Client: The target is a bacterial SDR family oxidoreductase, possibly one domain of a longer protein, and the binder is a nanobody, a single antibody domain with three binding loops, CDR1 to CDR3.
Target sequence: MFEVSEKIIAVTGASSGIGQAMASHLAKSGAKVIAVARRVEALSKWAETTEGNVGFVSADLGDIESLEDVSKKITSKFGDVDILINAAGLNPRIHADDVSTKTWNETLDINLNAPFFLAQQMVPAMKKAKWGRIINFASLQSERAFENGISYGTAKGGVMQMTRAMAQAWSKDGITVNAIAPGFFPTELTASVFANEALANQNAKQTCIGRNGNMDDLTGPVQFLCSNASSYITGQTLYVDGGFTAK
Starting nanobody: DVQLVESGGGLVQPGGSLRLSCAASGRISSNYDMGWFRQAPGKAREFVVAIYRSIQLPDAVSLEGRFTISRDNAKNTVYLQINSLRPEDTAVYYCASGLIDADGDPVFLEEFAYWGQGTLVTVSS

The predicted pose of the binder on its target:
């Protein structure tokens, strides 16, 4: 009921961070995984060192007009995609007074628009199979206004509502669409936060559990949402945040 | 055939400000990202700040928001604004061009294929 063996899984943002960790975990669990990111050398190194059936596609997900071609490249690796994990994201951390139109639009492109349009390319095959999984990555900022988060928080709030709307549109066809909102993880907060030990400790104190997350905290929830065990769960956002948002 | 040429370095008083420029010659695609790095005497080259396409990323945490990157694609030029200068900011500053992944990881030297010669900034003690 929790197996992902033989599923064809595309993971964006997978050259490092959360996306890479999930791609590695799912490949080790018997899935056929395609990692999607910009840097060919990072992807190639990951593929050479990862157990299991893996492939990769070099793509700039901020280029919305390219996503049809990107989807074709993904499908050329192992066939039609069963599971799409939209883990790419970028936060400019810029004050609302200073965000330019171009930065605003590009932030929305990578964090909100690309997940939708990539999913749109893959859904026809999932409908034909009457089975599919789409996992989007939201954020604590989907619900909470963090300092300097105007464009990122807007995009991630949009991801949460988009997840509901995608479920409404596609779940009758055997496709579940859910989001994960990670709490404080080293890679999500970038080196700038986790290099500062005082800030990392402050983040940990804000959780009910009393610590920051690590990748093992996400592998279970991600695999659960990829599996048949979650067949009645759709349109939902799961906060994997140590209880940060519970209080 | 890409060359990056930094300019604007010099001697500055503590608490002062400085703006560095990086002119690109040859063809740097608007899809290439830009970054600033620095190397103090006897130290490893370290990340300062980067711009992903048009998205200005924050500077390194140790720099406390004092360093800001901007880009003028029409002039094929990247700028580094340095505020509240300190003696420990004395270094050779390098402009670089490459591809930054949108996956939340730290910006690495390996992401940059093209480097300038550097410009020296000296902050008097």
């Amino acid at each position: 009921m929790f197996e992902v063996s033989e599923k064809i899984i595309a993971v964006t943002g997978a050259s490092s961070g959360i996306g890479q960790a999930m791609a590695s975990h799912l490949a080790k669990s018997g899935a056929k995984v395609i990692a999607v990111a910009r840097r060919v050398e990072a992807l190639s190194k990951w593929a050479e060192t990862t157990e299991g059936n893996v492939g990769f596609v070099s793509a700039d997900l901020g280029d919305i007009e390219s996503l049809e071609d990107v989807s074709k490249k993904i499908t050329s690796k192992f066939g039609d995609v069963d599971i799409l994990i939209n883990a790419a994201g970028l936060n400019p951390r810029i004050h609302a007074d200073d965000v330019s139109t171009k930065t605003w639009n590009e932030t929305l492109d990578i964090n909100l628009n690309a997940p939708f349009f990539l999913a749109q390319q893959m859904v026809p095959a999932m409908k034909k199979a009457k089975w599919g999984r789409i996992i989007n990555f939201a954020s604590l900022q989907s619900e909470r206004a963090f300092e300097n988060g105007i464009s990122y928080g807007t995009a991630k709030g949009g991801v949460m509502q988009m997840t509901r709307a995608m479920a409404q549109a596609w779940s009758k066809d055997g496709i579940t669409v859910n989001a994960i909102a990670p709490g404080f993880f080293p890679t999500e907060l970038t080196a700038s936060v986790f290099a500062n030990e005082a800030l990392a400790n402050q983040n940990a104190k804000q959780t009910c559990i009393g610590r920051n997350g690590n990748m093992d905290d996400l592998t279970g929830p991600v695999q659960f949402l990829c599996s048949n065990a979650s067949s009645y769960i759709t349109g939902q956002t799961l906060y994997v945040d140590g209880g940060f948002t519970a209080k | 055939d890409v060359q990056l040429v930094e300019s604007g370095g010099g001697l500055v008083q503590p608490g002062g400000s400085l703006r560095l420029s990086c002119a690109a010659s040859g063809r740097i695609s608007s899809n290439y990202d830009m970054g600033w790095f620095r190397q103090a005497p006897g130290k490893a080259r370290e990340f300062v700040v980067a711009i992903y396409r048009s998205i200005q990323l924050p500077d390194a945490v140790s720099l406390e928001g004092r360093f800001t990157i901007s880009r003028d694609n029409a002039k094929n030029t990247v700028y580094l604004q340095i505020n509240s200068l300190r003696p420990e900011d004395t270094a050779v500053y390098y402009c670089a061009s490459g591809l930054i992944d949108a996956d939340g990881d730290p910006v690495f030297l390996e992401e940059f294929a093209y480097w300038g010669q550097g410009t020296l900034v000296t902050v008097s003690s």
What is this target, and what does its site look like?

Consultant: It belongs to a large family of enzymes that use NAD(H) or NADP(H). The site combines loops with the edge of a helix. Arg38 and Arg39 bring positive charge, with Asp60 nearby. Gly13, Ser15 and Ser16 form a small, polar patch, Ala88 to Pro92 a mostly nonpolar stretch, and Lys102, Thr103 and Glu106 a polar helix face. Numbering is sequential along each chain. These effects are computed from modelled structures and judged at the interface, not measured, so real binding remains unknown.

Client: Take the D103E mutant first. What does this CDR3 substitution do?

Consultant: It is predicted to be damaging, so the working design stays as it is. The binder's Asp103 sits against the target's Gly13 and Ser16 and hydrogen-bonds to Ser16. Glu103 has no reliable modelled position. It keeps the charge but is longer, which probably suits this tight patch less well.

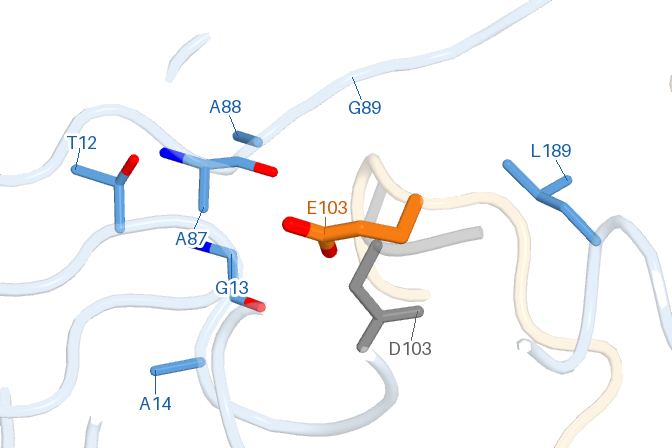
D103E close-up: old side chain gray, new one orange, target residues including Gly13 and Gly89 blue. Dashes in these pictures mark polar contacts in a single prediction; some don't hold up in repeat predictions, and the text doesn't count them.

Client: How does the Y52R/D101E/G104D mutant fare?

Consultant: This combination is also predicted to be damaging, and it is not carried forward. In CDR2, Tyr52 rests on the target's Arg38 and Leu90. In CDR3, Asp101 forms a salt bridge with Arg39 and hydrogen-bonds to Ser15, while Gly104 only grazes Gly89. None of the replacements is placed with confidence. Arg52 may be repelled by Arg38, but the three effects can't be separated.

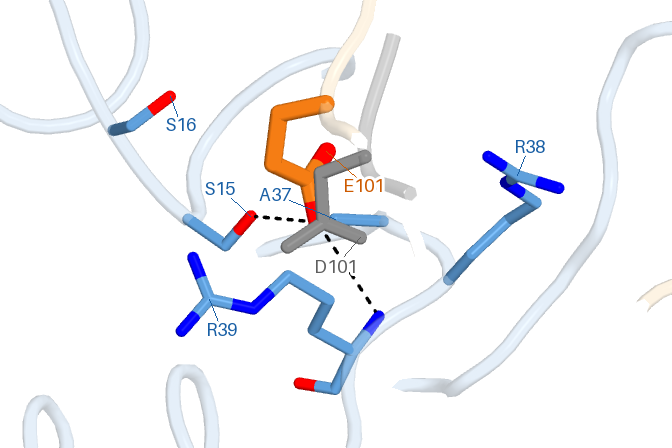
D101E close-up, with target residues Ser15, Arg38 and Arg39.

Client: And Y52E/Q56R, both in CDR2?

Consultant: Highly damaging, by prediction; the working design is unchanged. Tyr52 again gives up its contacts with Arg38 and Leu90, while Gln56 has only a marginal contact with Pro92 to lose. Neither new side chain settles convincingly in the model. Glu52 lacks the aromatic surface that Tyr offers Leu90, a likely part of the problem, though the pair is tested only together.

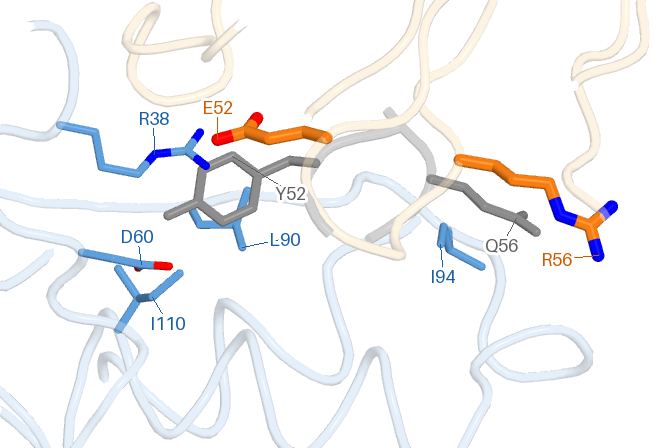
Y52E/Q56R close-up, with target residues Arg38, Asp60 and Leu90.

Client: What about D101N on its own?

Consultant: That single substitution is predicted to be damaging, and the working design keeps Asp101. The Asp contacts Arg39 through a salt bridge and also hydrogen-bonds to Ser15 and to the backbone of Arg38 and Arg39. Asn is nearly the same size but neutral, so the lost charge is the likeliest reason. Its own position is uncertain.

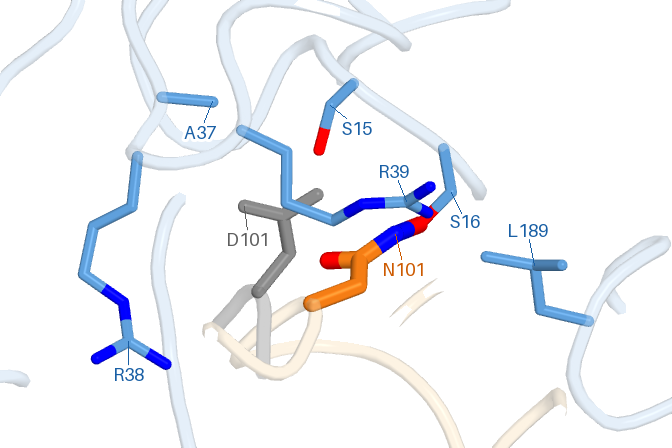
D101N close-up, with target residues Ser15, Arg38 and Arg39.

Client: Now the L57N/G104A/D105S mutant?

Consultant: The prediction is highly damaging, and nothing is carried forward. In CDR2, Leu57 lies against the target's Leu90. In CDR3, Gly104 and Asp105 make only slight contacts, with Gly89 and with Gly17 and Thr187. All three new residues are poorly defined in the model. Polar Asn57 is probably a weaker partner for Leu90, but the blame can't be divided.

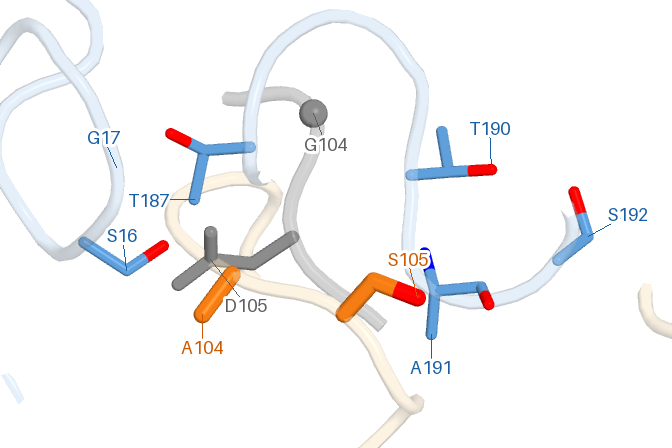
G104A/D105S laid onto the earlier design's pose, with target residues Gly17, Thr187 and Thr190.

Client: What does R53K/D103S do?

Consultant: Together these substitutions are predicted to be advantageous, and this mutant becomes the working design. In CDR2, Lys53 keeps the salt bridge that Arg53 makes with Asp60. In CDR3, Ser103 keeps the hydrogen bond to Ser16 and gains a backbone-to-backbone one with Gly89. A smaller, neutral side chain may suit the patch around Ser16, but the two contributions aren't separated.

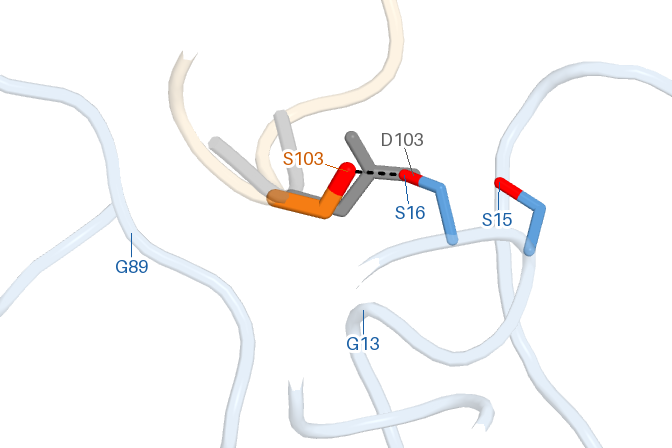
D103S close-up, with target residues Gly13, Ser16 and Gly89.

Client: From there, how about D101G/A102S/E111S, all in CDR3?

Consultant: Highly damaging, the prediction says, so the working design stays. Asp101 and Glu111 both form salt bridges with Arg39, and Ala102 touches Ile110 while its backbone hydrogen-bonds to Gly89. The replacements have no dependable positions. Losing two negative charges opposite Arg39 is a plausible cause, though Ser102 may contribute.

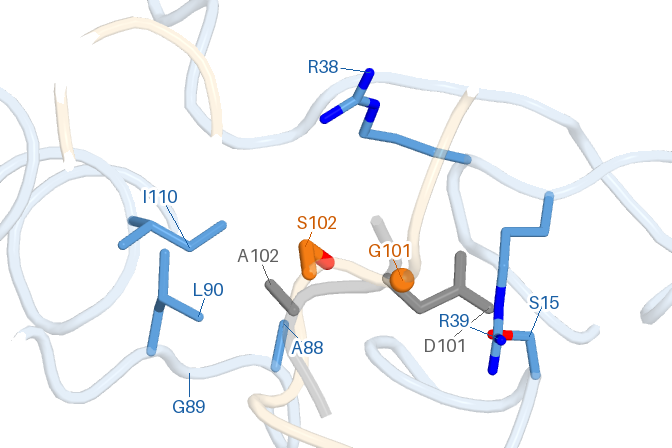
D101G/A102S close-up, with target residues Arg38, Arg39, Gly89 and Ile110.

Client: And L99S?

Consultant: This lone CDR3 substitution is predicted to be highly damaging and is dropped. Leu99 lies along the target's Arg38, whereas Ser99 is not confidently placed. Ser is smaller and more polar, so it probably covers less of the arginine side chain.

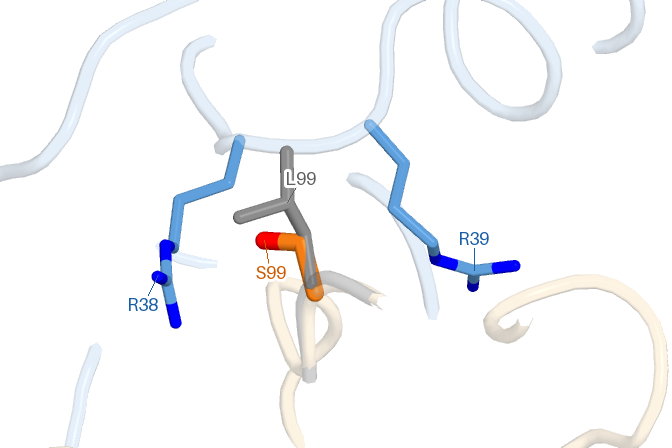
L99S laid onto the earlier design's pose, with target residues Arg38 and Arg39.

Client: What happens with I55L in CDR2?

Consultant: It is predicted to be highly advantageous, and the working design now carries Leu55. Both side chains touch Pro92, Thr103 and Glu106, so position 55's own contacts don't explain the gain. Nearby, Tyr52 reaches Asp60, Lys53 reaches Gly62 and Leu57 reaches Pro92, while Ser54 loses a backbone hydrogen bond to Thr103. Leu is the same size as Ile but differently branched, which may help the loop settle.

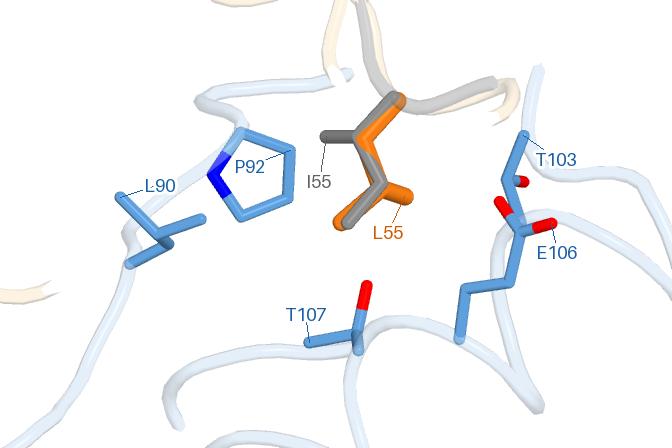
I55L close-up, with target residues Pro92, Thr103 and Glu106.

Client: Then L55I/A102G/S103D, which puts back two of the starting residues?

Consultant: The mutant is predicted to be highly damaging, so Leu55, Ala102 and Ser103 remain. Ile55 loses Pro92 but keeps Thr103 and Glu106. Gly102 keeps its backbone hydrogen bond to Gly89 but loses contact with Leu90 and Ile110, as expected without a side chain. Asp103 gives up Ser16 for backbone hydrogen bonds with Gly89 and Leu90. Tyr52 also loses Asp60, and Lys53 sits near the like-charged Arg38. The share of each substitution is unknown.

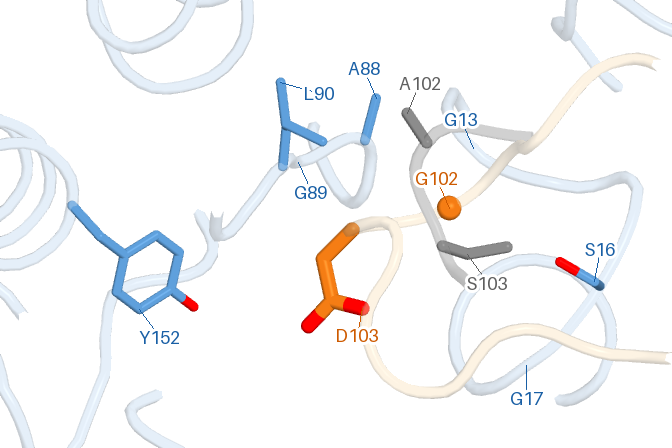
A102G/S103D close-up, with target residues Gly13, Ser16, Gly89 and Leu90.

Client: How does Y52F/L99Q/S103R come out?

Consultant: As highly damaging in the predictions; the working design holds. Tyr52 hydrogen-bonds to Asp60 and touches Arg38 and Leu90, Leu99 covers Arg38, and Ser103 hydrogen-bonds to Ser16 and to the backbone of Gly13. No replacement has a trustworthy position. Phe52 stays aromatic but lacks the hydroxyl, so the Asp60 hydrogen bond can't form. The other two changes could matter as much.

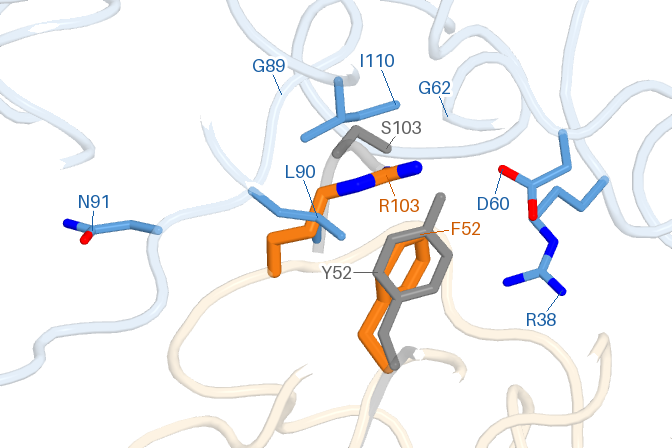
Y52F/S103R laid onto the earlier design's pose, with target residues Arg38, Asp60 and Gly89.

Client: What about S54E/L55F in CDR2?

Consultant: This pair is predicted to be highly damaging, and neither substitution is kept. Glu54 gains a salt bridge with Lys102 but loses Ser54's hydrogen bonds to Glu106, whose like charge probably disfavors it. Phe55 keeps the contacts of Leu55 and adds Leu90, yet Tyr52 loses Asp60 and Lys53 loses Gly62. More contact at one position doesn't guarantee a better interface.

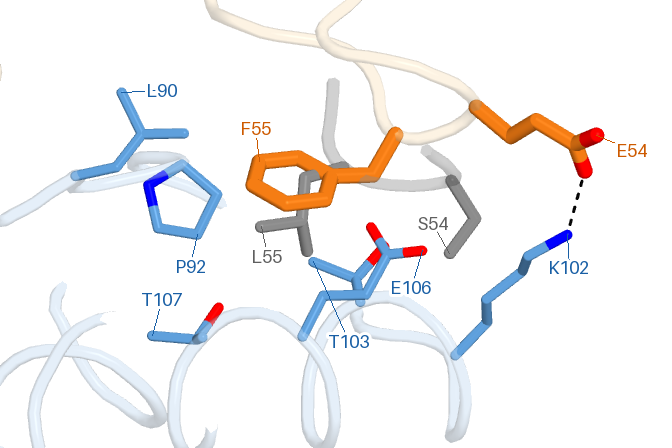
S54E/L55F close-up, with target residues Lys102, Thr103 and Glu106.

Client: And A113D, near the end of CDR3?

Consultant: It is predicted to be tolerated, with no real change, so the working design keeps Ala113. Ala113 has no lasting contact with the target. Asp113 comes near the target's Glu41, a like charge that offers no evident benefit.

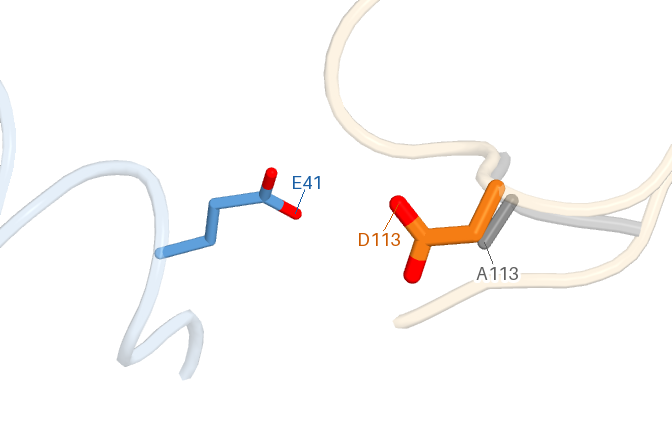
A113D close-up, with target residue Glu41.

Client: What does A102D do, by itself?

Consultant: The substitution is predicted to be advantageous, and Asp102 joins the working design. The backbone hydrogen bond to Gly89 survives, while the side chain exchanges Gly89, Leu90 and Ile110 for Arg38 and Ala88. A negative charge beside Arg38 is probably favorable. Ser54 also gains hydrogen bonds to Thr103.

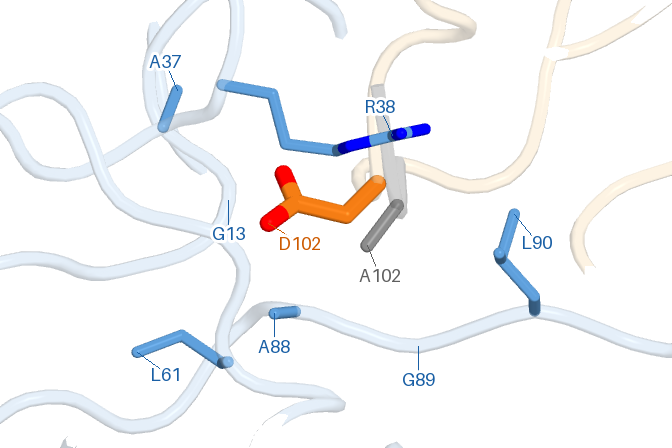
A102D close-up, with target residues Arg38, Ala88 and Gly89.

Client: Next, F108Y in CDR3?

Consultant: Tolerated, according to the prediction: the result is about level, and Phe108 stays. Neither side chain holds a steady contact with the target, which fits the small effect of adding a hydroxyl.

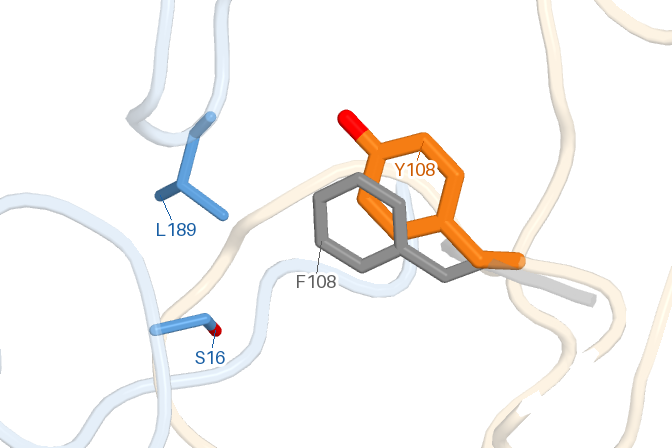
F108Y close-up, with target residues Ser16 and Leu189.

Client: And the D59N/L99I/F108I mutant?

Consultant: The combination is predicted to be advantageous and becomes the working design. Ile99 keeps Arg38 and adds Arg39, Ile108 reaches Leu189, and Glu110 gains a backbone hydrogen bond to Arg39. In CDR2, neither Asp59 nor Asn59 steadily touches the target. The Ile108 contact is a sensible nonpolar match, but the gain belongs to the set.

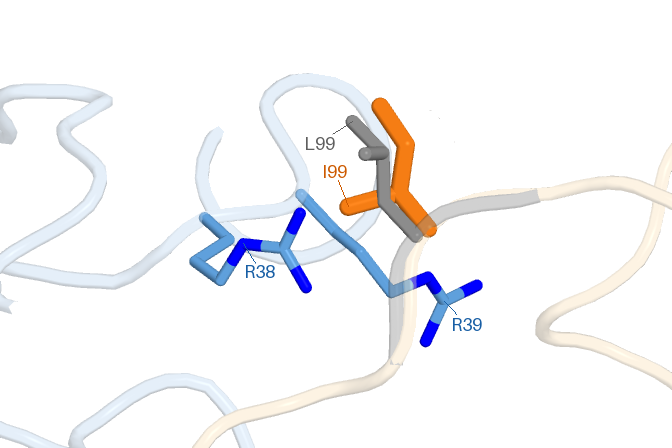
L99I close-up, with target residues Arg38 and Arg39.

Client: Which design is best overall?

Consultant: This last one, predicted to be highly advantageous over the start. It carries R53K, I55L, D59N, L99I, A102D, D103S and F108I.
Final nanobody: DVQLVESGGGLVQPGGSLRLSCAASGRISSNYDMGWFRQAPGKAREFVVAIYKSLQLPNAVSLEGRFTISRDNAKNTVYLQINSLRPEDTAVYYCASGIIDDSGDPVILEEFAYWGQGTLVTVSS

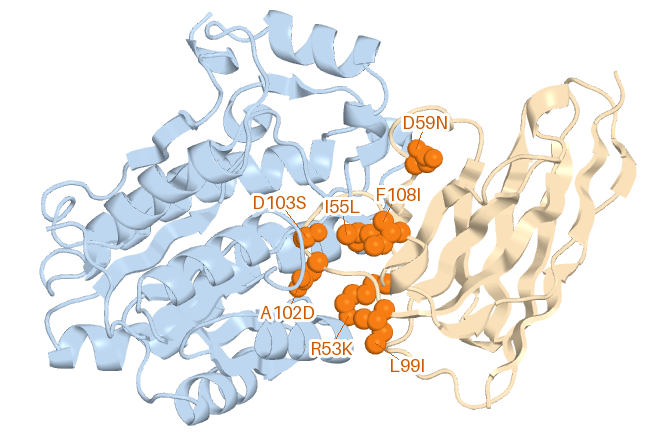
The whole final complex, target pale blue and binder pale orange, with side chains changed from the start as orange spheres.

Client: So what does this target want from a binder?

Consultant: The predictions favor negative charge facing the arginines. Asp101 is the clearest case, since even neutral Asn is damaging; Asp102 helps near Arg38, and Glu111 probably supports Arg39. Position 99 needs a nonpolar side chain: Leu serves, Ser alone is highly damaging, and Ile appears in a favorable set. In CDR2, Leu55 is favored over Ile, and Phe fails only alongside S54E. Tyr52 is worth keeping for its aromatic ring and hydroxyl, and Leu57 for Leu90, though their replacements are tested only in combinations. A positive side chain at 53 pairs with Asp60. Position 103 seems to prefer something small such as Ser: Glu alone is damaging, while Arg is tested only in a group. Avoid removing charge opposite Arg39, placing Glu at 54 near Glu106, or expecting much from positions without steady contacts, such as 113.